Nanobody design against a Bacillaceae N-acetyltransferase

Target N-acetyltransferase: MLKSDRLLLRSWSLEDADDLFDYASKEEVGPNAGWMPHKTVEESKKIIQMFLMKKEVYAIYLLGENKVIGSIGLHRHKSDYSKNSFKKELEIGFALHPSYWGQGITPEAVQLILEHAFLNLEADIIWCGHFDFNERSKRVQEKCGFSYKLTKQEKLEVFGGMDVTSLYYAITKEEYINNNGTELV

Starting nanobody, numbered sequentially along the chain: EVQLVESGGGLVQPGGSLRLSCAASGFTFDFYDMSWVRQAPGKGLEWIGVILFNDLTYYNPSLKSLVTISRDNSKNTLYLQMNSLRAEDTATYYCARIKGPSYFGSIHRDYIWGQGTTVTVSS

A model of the two together, with the target as the first chain:
């Protein structure tokens, strides 16, 4: 469980299904990350069951409103880019209800995850990707200290094999420490 | 151990039909999106289509009228039905586990592939 002044990153509960559906049904959310909007609350319940089984995805809980408004995941990762074999590579992904965009919430949640991953889980590098058209995700990654590493041309299966350009960004433990070593309390 | 094993390939005449199977083991099959991909001799990979964990399907537009993807979660089996086959459909066909819903929010690319089954369309 990870916490800031306004956010709690916690485990999901089946009771969160309506809150998940509220943002996961929006056309502005899933398609920008390559998944289709949920059509029913029952689909959202099935997703929560998977979150509970895998234990890799946190609910972004907004304390002031007692509401889950998004998700942030932290997953094992392996990449061909790192021939030097970083000992522990992780990957993040996130989604936020559109009504809460533009309030610094996603970068705040990402910073909580980066601190946990680097300091508690001893990760060496954290990956995050975005499609070239997803400017919001790009800005979040850049604000949080991620830098461009490589581009891949891919097909997005859920949209009939649409060609997409995927940009893969990462931040190393060394970069994280350097960035946060220059910040004063 | 995660395993995907394709079967049902072989020689078929032009205009014929064929159903391929993919037997999955070592993971919770119905939590994952599954895909079919093919590779003609000397060519790159060509995406055929995907079936999501909720049974929605999406297809390569150039193949949409020729193929049908289905799954049987009780048998941990993915299927590809192909109709009106032509010589250009000669390829090795692979099934893949592409993405679980637990990766919502990232453009995750950690695929698991089968070994493939060969289909030859010839008179």
């Amino acid at each position: 469980m990870l916490k800031s002044d306004r956010l709690l990153l916690r485990s999901w509960s089946l009771e969160d299904a309506d809150d998940l559906f509220d943002y996961a049904s929006k056309e502005e959310v899933g398609p920008n990350a390559g998944w289709m909007p949920h059509k029913t609350v029952e689909e959202s319940k099935k997703i929560i069951q998977m979150f509970l089984m895998k234990k890799e995805v946190y609910a972004i809980y907004l304390l002031g409103e007692n509401k889950v408004i998004g998700s942030i995941g932290l997953h094992r990762h392996k990449s061909d880019y790192s021939k030097n074999s970083f000992k522990k590579e992780l990957e993040i992904g996130f989604a936020l209800h559109p009504s809460y965009w533009g309030q610094g919430i996603t970068p705040e949640a990402v910073q909580l995850i980066l601190e946990h991953a680097f300091l508690n889980l001893e990760a060496d590098i954290i990956w995050c990707g975005h499609f070239d058209f997803n400017e919001r995700s790009k800005r979040v990654q850049e604000k949080c200290g991620f830098s461009y590493k490589l581009t891949k041309q891919e097909k997005l299966e859920v949209f009939g094999g649409m060609d997409v350009t995927s940009l893969y960004y990462a931040i190393t433990k060394e970069e994280y420490i350097n960035n946060n070593g220059t910040e004063l309390v | 151990e995660v395993q995907l094993v394709e079967s049902g390939g072989g020689l078929v005449q032009p205009g014929g039909s064929l159903r391929l199977s993919c037997a999955a083991s070592g993971f919770t099959f119905d939590f994952y999106d599954m895909s079919w991909v093919r590779q003609a001799p000397g060519k790159g990979l060509e995406w055929i289509g995907v079936i999501l964990f909720n049974d929605l399907t999406y297809y390569n537009p150039s193949l949409k009228s020729l193929v049908t993807i289905s799954r049987d979660n009780s048998k941990n089996t993915l299927y590809l039905q192909m109709n009106s086959l032509r010589a250009e459909d000669t390829a090795t066909y692979y099934c893949a586990r592409i993405k679980g819903p637990s990766y919502f929010g990232s453009i995750h690319r950690d695929y698991i592939w089968g070994q493939g089954t060969t289909v030859t369309v010839s008179s």

All structures and binding outcomes here are computed predictions, not experimental measurements.

1. Q: What follows from changing binder L to Y at position 56, Y to L at 103 and I to Y at 107? L56 grazes target K39, Y103 rests on target H75, and I107 nestles among target A33, G129, H130, F131, S166 and Y168. A: The modelled interface deteriorates sharply, with no reliable pose, so the starting design remains the baseline. Tyrosine may be too bulky at 107, though that change is not isolated.

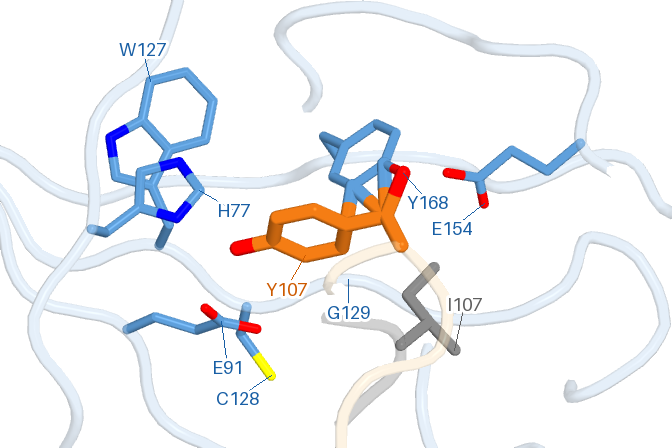
I to Y at position 107 near target G129 and Y168, with the old side chain gray, the new one orange and target residues blue. The close-ups each come from a single predicted structure, whose polar contacts are dashed; the text goes by what most predictions agree on, which may be fewer bonds.

2. Q: What about Y to W at position 59, G to R at 100 and Y to E at 103? Y59 brushes target G160, G100 has no lasting contact, and Y103 meets target H75. A: This variant is predicted to bind worse, and its placement is uncertain. Trading a packed ring for a charge at 103 may contribute.

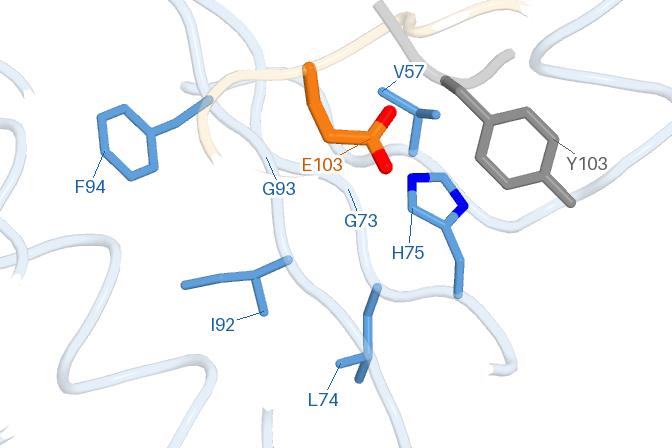
Y to E at position 103, with target V57, H75 and F94.

3. Q: How do Y to W at position 58, G to H at 100 and S to M at 106 fare? Y58 lies against target M36 and V158, G100 is free, and S106 hydrogen-bonds to target E91. A: The result is far inferior by the score. No dependable pose emerges, but all three residues grow, and methionine cannot replace serine's hydroxyl.

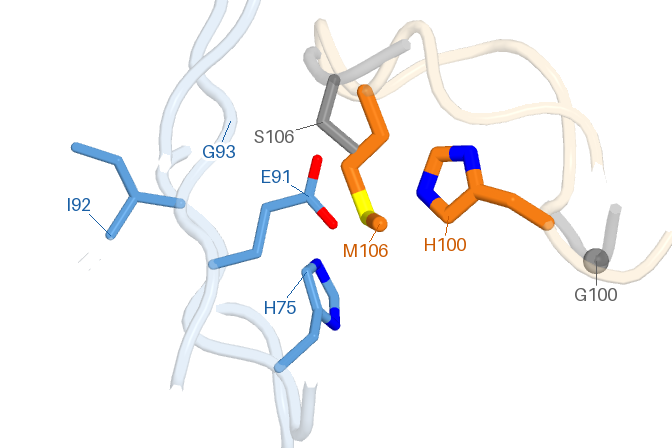
S to M at position 106 and G to H at 100, with target H75 and E91.

4. Q: What comes of Y to Q at position 103, S to E at 106 and I to L at 107? These CDR3 residues touch target H75, E91 and the pocket around F131, respectively. A: Predicted binding is much worse, and the pose is unresolved. Repulsion between the new glutamate and target E91 is one plausible cause.

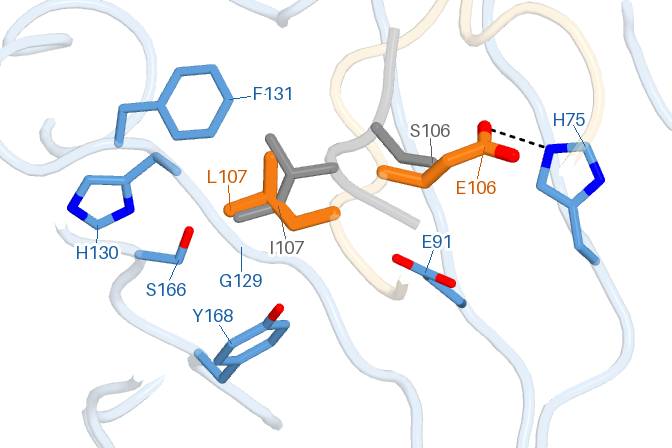
I to L at position 107 and S to E at 106, with target E91, F131 and Y168.

5. Q: What happens with D to W at position 30 and R to K at 109? D30, in CDR1, has no steady partner, while R109 skims target E154 and Y168. A: The modelled interface deteriorates greatly. There is no trustworthy pose, and the sparse original contacts do not explain the loss.

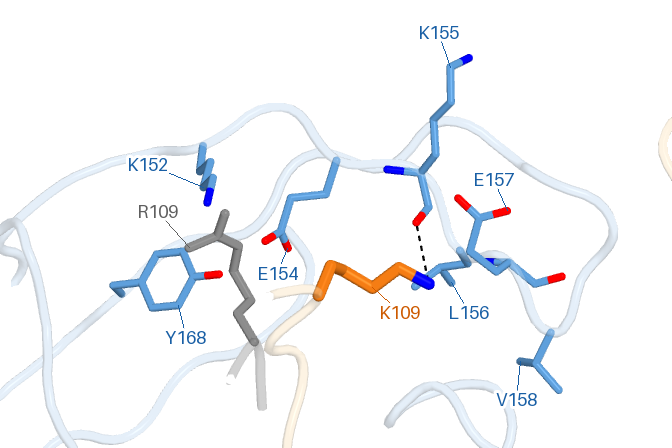
R to K at position 109, with target E154, E157 and Y168.

6. Q: And G to D at position 100 with R to G at 109? G100 lacks a regular contact, and R109 only just reaches target E154 and Y168. A: By the score, this is far inferior, again without a settled pose. A more negative CDR3 might suit the target's acidic residues poorly.

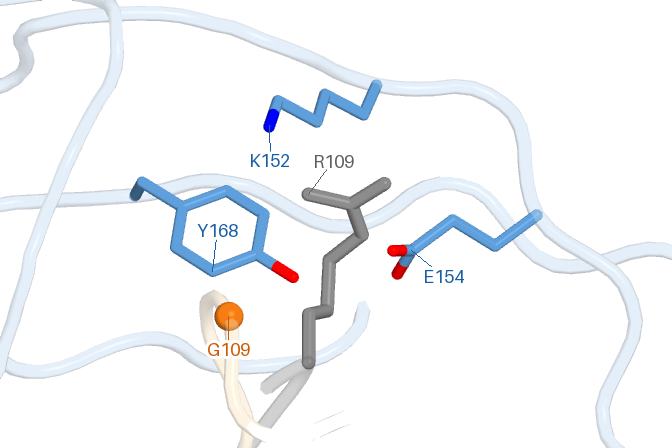
R to G at position 109, with target K152, E154 and Y168.

7. Q: What is the effect of H to R at position 108 and R to D at 109? H108 leans on target E91, and R109 grazes target E154 and Y168. A: The variant is predicted to bind much worse and cannot be placed reliably. The aspartate could be repelled by target E154.

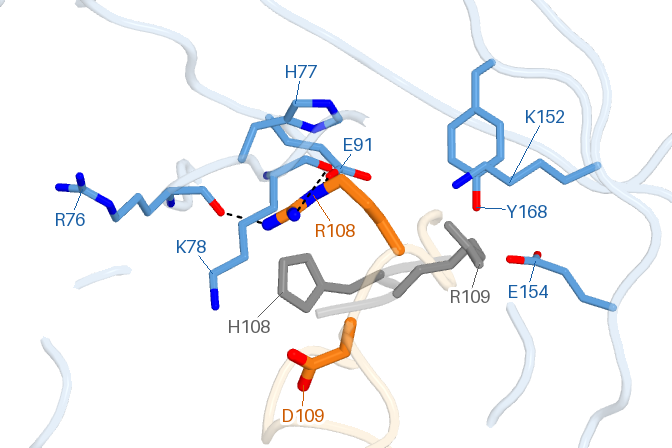
H to R at position 108 and R to D at 109, with target E91 and E154.

8. Q: What about Y to V at position 58, Y to H at 103 and R to K at 109? Y58 contacts target M36 and V158, Y103 meets target H75, and R109 brushes target E154 and Y168. A: The modelled interface improves, making this the baseline. V58 retains target V158, and H103 settles against target W35 and I47. K109 hydrogen-bonds to the backbone of target K155 and forms a salt bridge with target E157. These new partners probably help, although K109 also appears in variant 5, so it guarantees no gain.

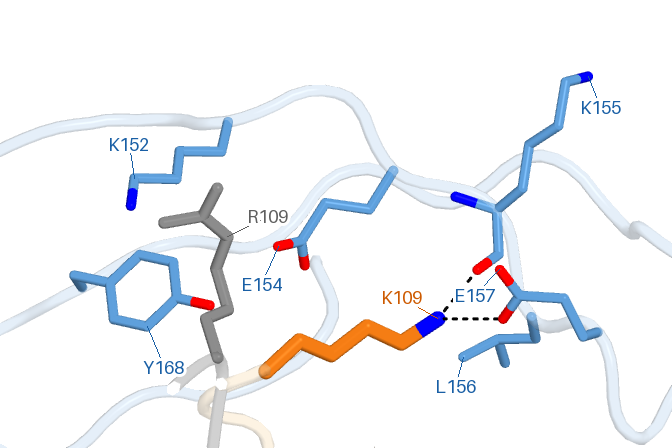
R to K at position 109, with target K155 and E157.

9. Q: How do D to E at position 33, V to Y at 58 and K to R at 109 compare? D33 has no stable contact, V58 touches target V158, and K109 engages target K155 and E157. A: They are far inferior by the score, with no clear pose. H103 is still present, suggesting that it cannot secure the interface alone.

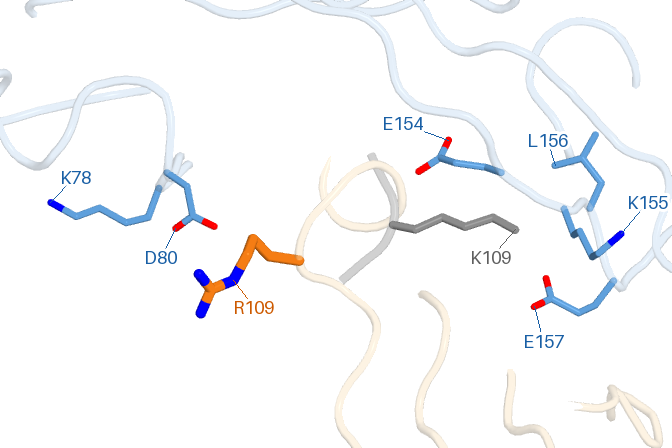
K to R at position 109, with target K155 and E157.

10. Q: What follows from D to G at position 30 and G to E at 100? The old residues lightly touch target K46 and M50, respectively. A: This variant is predicted to bind better and becomes the baseline. The G30 backbone hydrogen-bonds to target K46, and E100 forms a salt bridge with target K54. Binder H108 also gains contacts with target K78 and S79. Together these may outweigh placing E100 near the like charge of target E56.

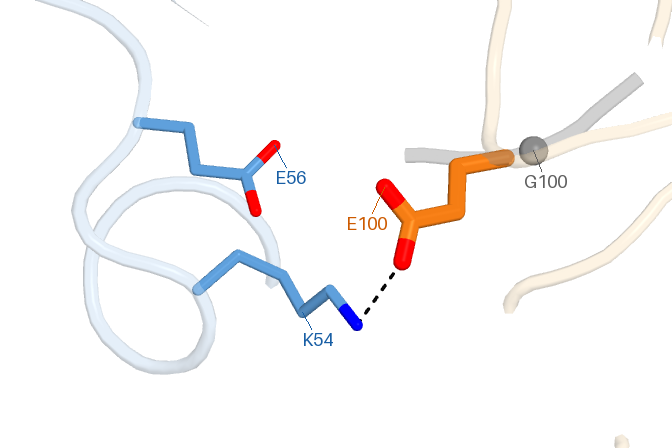
G to E at position 100, with target K54 and E56.

11. Q: What happens with V to Y at position 58, E to Y at 100 and H to Y at 103? Their present partners are target V158, K54 and W35, respectively. A: The modelled interface deteriorates severely, leaving the pose in doubt. Tyrosine cannot keep the salt bridge, and the larger rings may cause crowding.

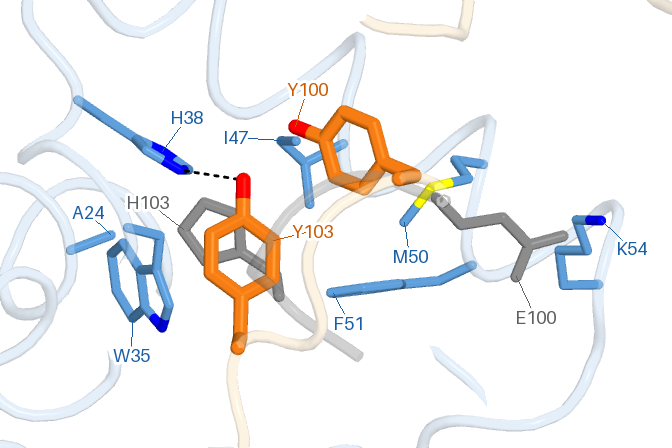
H to Y at position 103 and E to Y at 100, with target W35 and K54.

12. Q: What about F to V at position 104 and S to T at 106? F104 rests against target F51, and S106 hydrogen-bonds to target E91. A: Predicted binding is about the same, and the baseline stays. V104 touches target F51, V57 and G93, while T106 hydrogen-bonds to target H75 and the G93 backbone. Losses elsewhere, at target K54 and K78, may offset these gains.

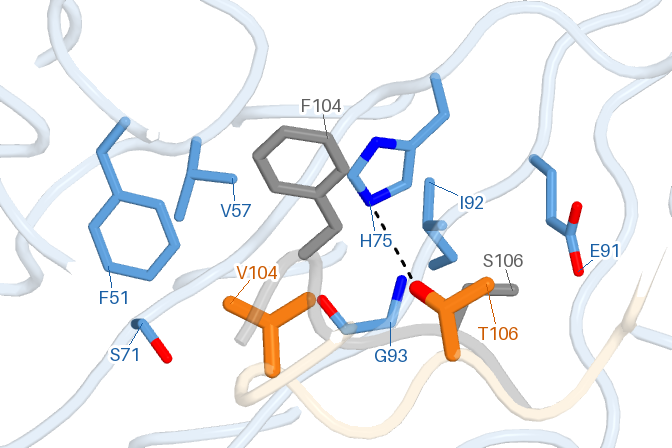
F to V at position 104 and S to T at 106, with target F51, H75 and G93.

13. Q: What comes of V to Y at position 58, E to G at 100 and K to R at 109? V58 meets target V158, while E100 and K109 form salt bridges with target K54 and E157. A: Restoring these starting residues is far inferior by the score. The pose is uncertain, but removing the charge at 100 may be part of the cost.

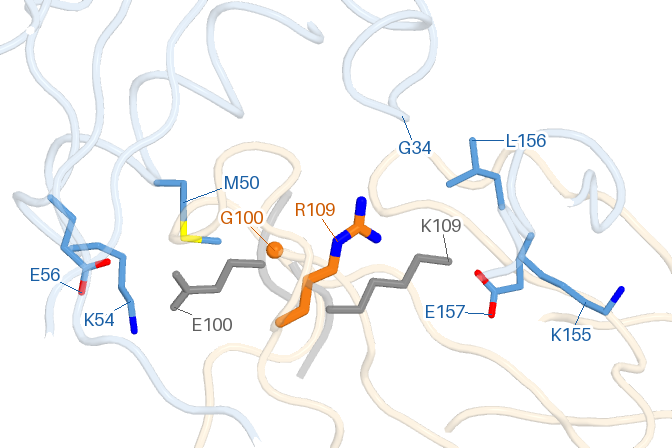
K to R at position 109 and E to G at 100, with target K54 and E157.

14. Q: How do H to S at position 108, K to R at 109 and Y to K at 111 fare? H108 contacts target K78, S79, Y81 and E91, K109 engages target K155 and E157, and Y111 hydrogen-bonds to that same E157. A: The variant is superior by the score and becomes the baseline. S108 makes little contact, but R109 lies along target E154 and L156, its backbone hydrogen-bonding to E154. Both R109 and K111 form salt bridges with target E157. Added positive charge at this acidic strand probably compensates for the lost histidine contacts.

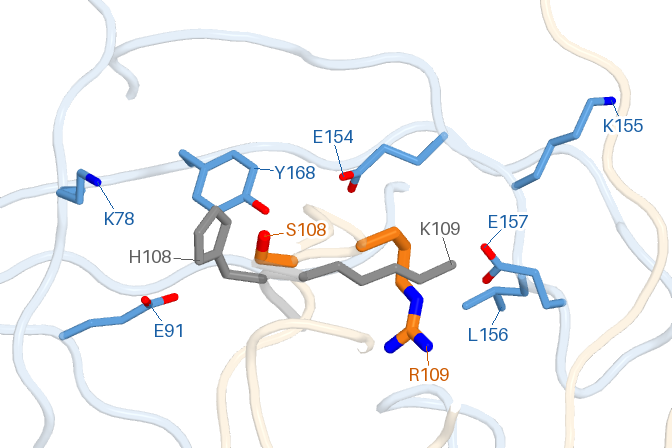
K to R at position 109 and H to S at 108, with target E154, L156 and E157.

15. Q: What is the effect of T to M at position 28, S to Y at 35 and V to Q at 58? T28 and S35, in CDR1, have no steady partners, and V58 touches target V158. A: The modelled interface improves, and all three changes enter the baseline. M28 reaches target M53, Y35 lies against target E157, and Q58 keeps target V158. The larger CDR1 side chains likely fill unused space, although binder Y32 loses its hydrogen bond to target K54.

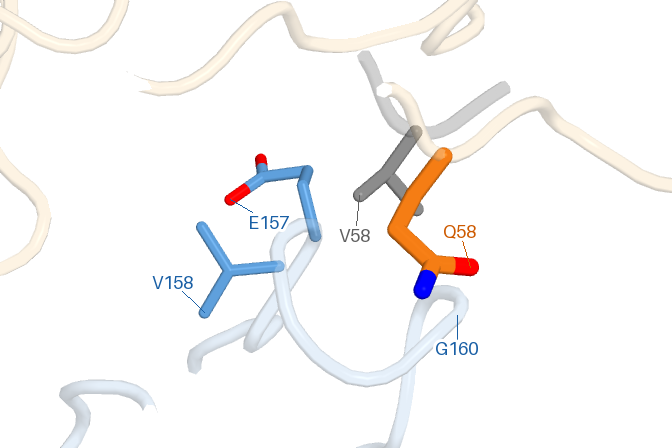
V to Q at position 58, with target E157, V158 and G160.

16. Q: And H to V at position 103 with R to Q at 109? H103 sits among target W35, H38, I47 and F51, hydrogen-bonding to H38, while R109 holds target E154 and L156. A: Predicted binding is far worse. V103 touches target L20, W35 and F51 but loses the hydrogen bond, and Q109 merely skims the strand. Either loss could be responsible.

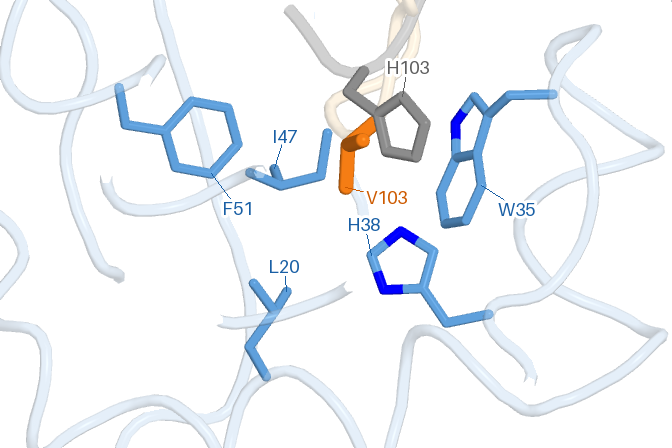
H to V at position 103, with target W35, H38 and F51.

17. Q: What happens with Y to S at position 35, H to Y at 103 and I to P at 107? Y35 meets target E157, H103 occupies the site by target W35 and H38, and I107 fills the pocket by target F131. A: The modelled interface deteriorates sharply. The pose shifts, with S35 hydrogen-bonding to target E157, Y103 moving to target H75 and P107 to target E154. Vacating both CDR3 sites is a likely cause.

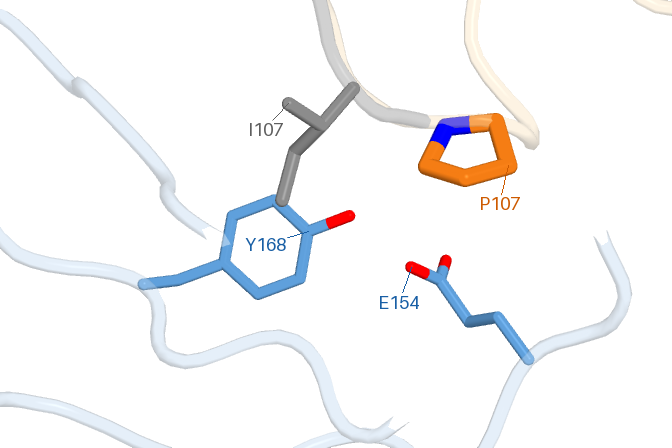
I to P at position 107, with target E154 and Y168.

18. Q: What about Q to Y at position 58, E to G at 100 and H to Y at 103? Q58 touches target V158, E100 lies near target E56, and H103 contacts target W35, H38, I47 and F51. A: This variant is predicted to bind much worse. Y58 adds target M36, G100 has no steady contact, and Y103 trades histidine's partners for target M50. Tyrosine seems to fit that site poorly, though the other changes may contribute.

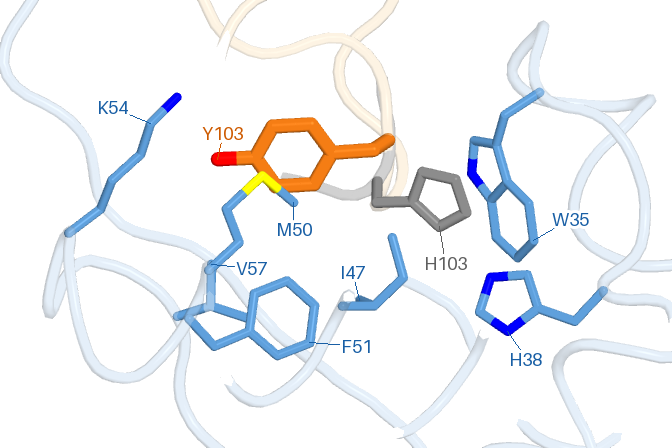
H to Y at position 103, with target W35, H38 and M50.

The best design is variant 15, predicted to bind far better than the start: EVQLVESGGGLVQPGGSLRLSCAASGFMFGFYDMYWVRQAPGKGLEWIGVILFNDLTQYNPSLKSLVTISRDNSKNTLYLQMNSLRAEDTATYYCARIKEPSHFGSISRDKIWGQGTTVTVSS

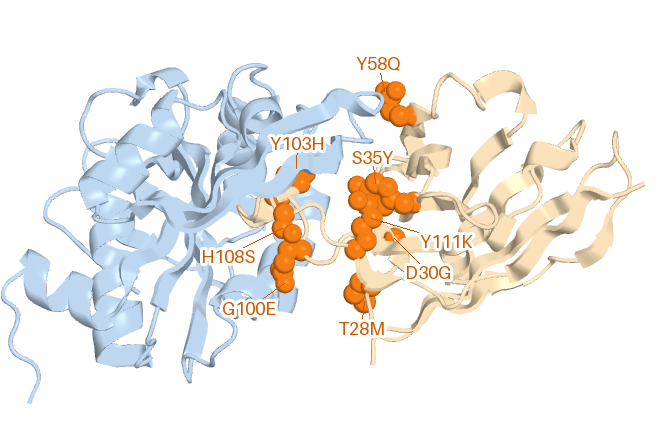
The final complex, with the target pale blue, the binder pale orange and side chains that differ from the start as orange spheres.

The predictions favor a binder anchored through CDR3. Position 103 suits histidine, whose compact ring can both pack among target W35, I47 and F51 and hydrogen-bond to target H38. Position 107 suits hydrophobic isoleucine in the pocket by target F131 and Y168. A hydrophobic residue at 104 and a small hydroxyl side chain at 106, facing target E91, also fit, with valine and threonine tolerated together. Positive side chains at 109 and 111 complement the strand bearing target E154 and E157.

Around that core, the predictions favor hydrophobic packing by binder M28, F31, Y32 and F53 along the target helix from E43 to M53, and by binder Y35, W47, V50 and L52 around target E157 and V158. Binder G30 and E100 accompany a gain, although the E100 salt bridge is absent from the final model.

The predictions disfavor variants that replace H103 or I107, put methionine or glutamate at 106, remove the positive charge at 109, or return a large ring to 58. Every variant combines changes, so each of these preferences remains an inference.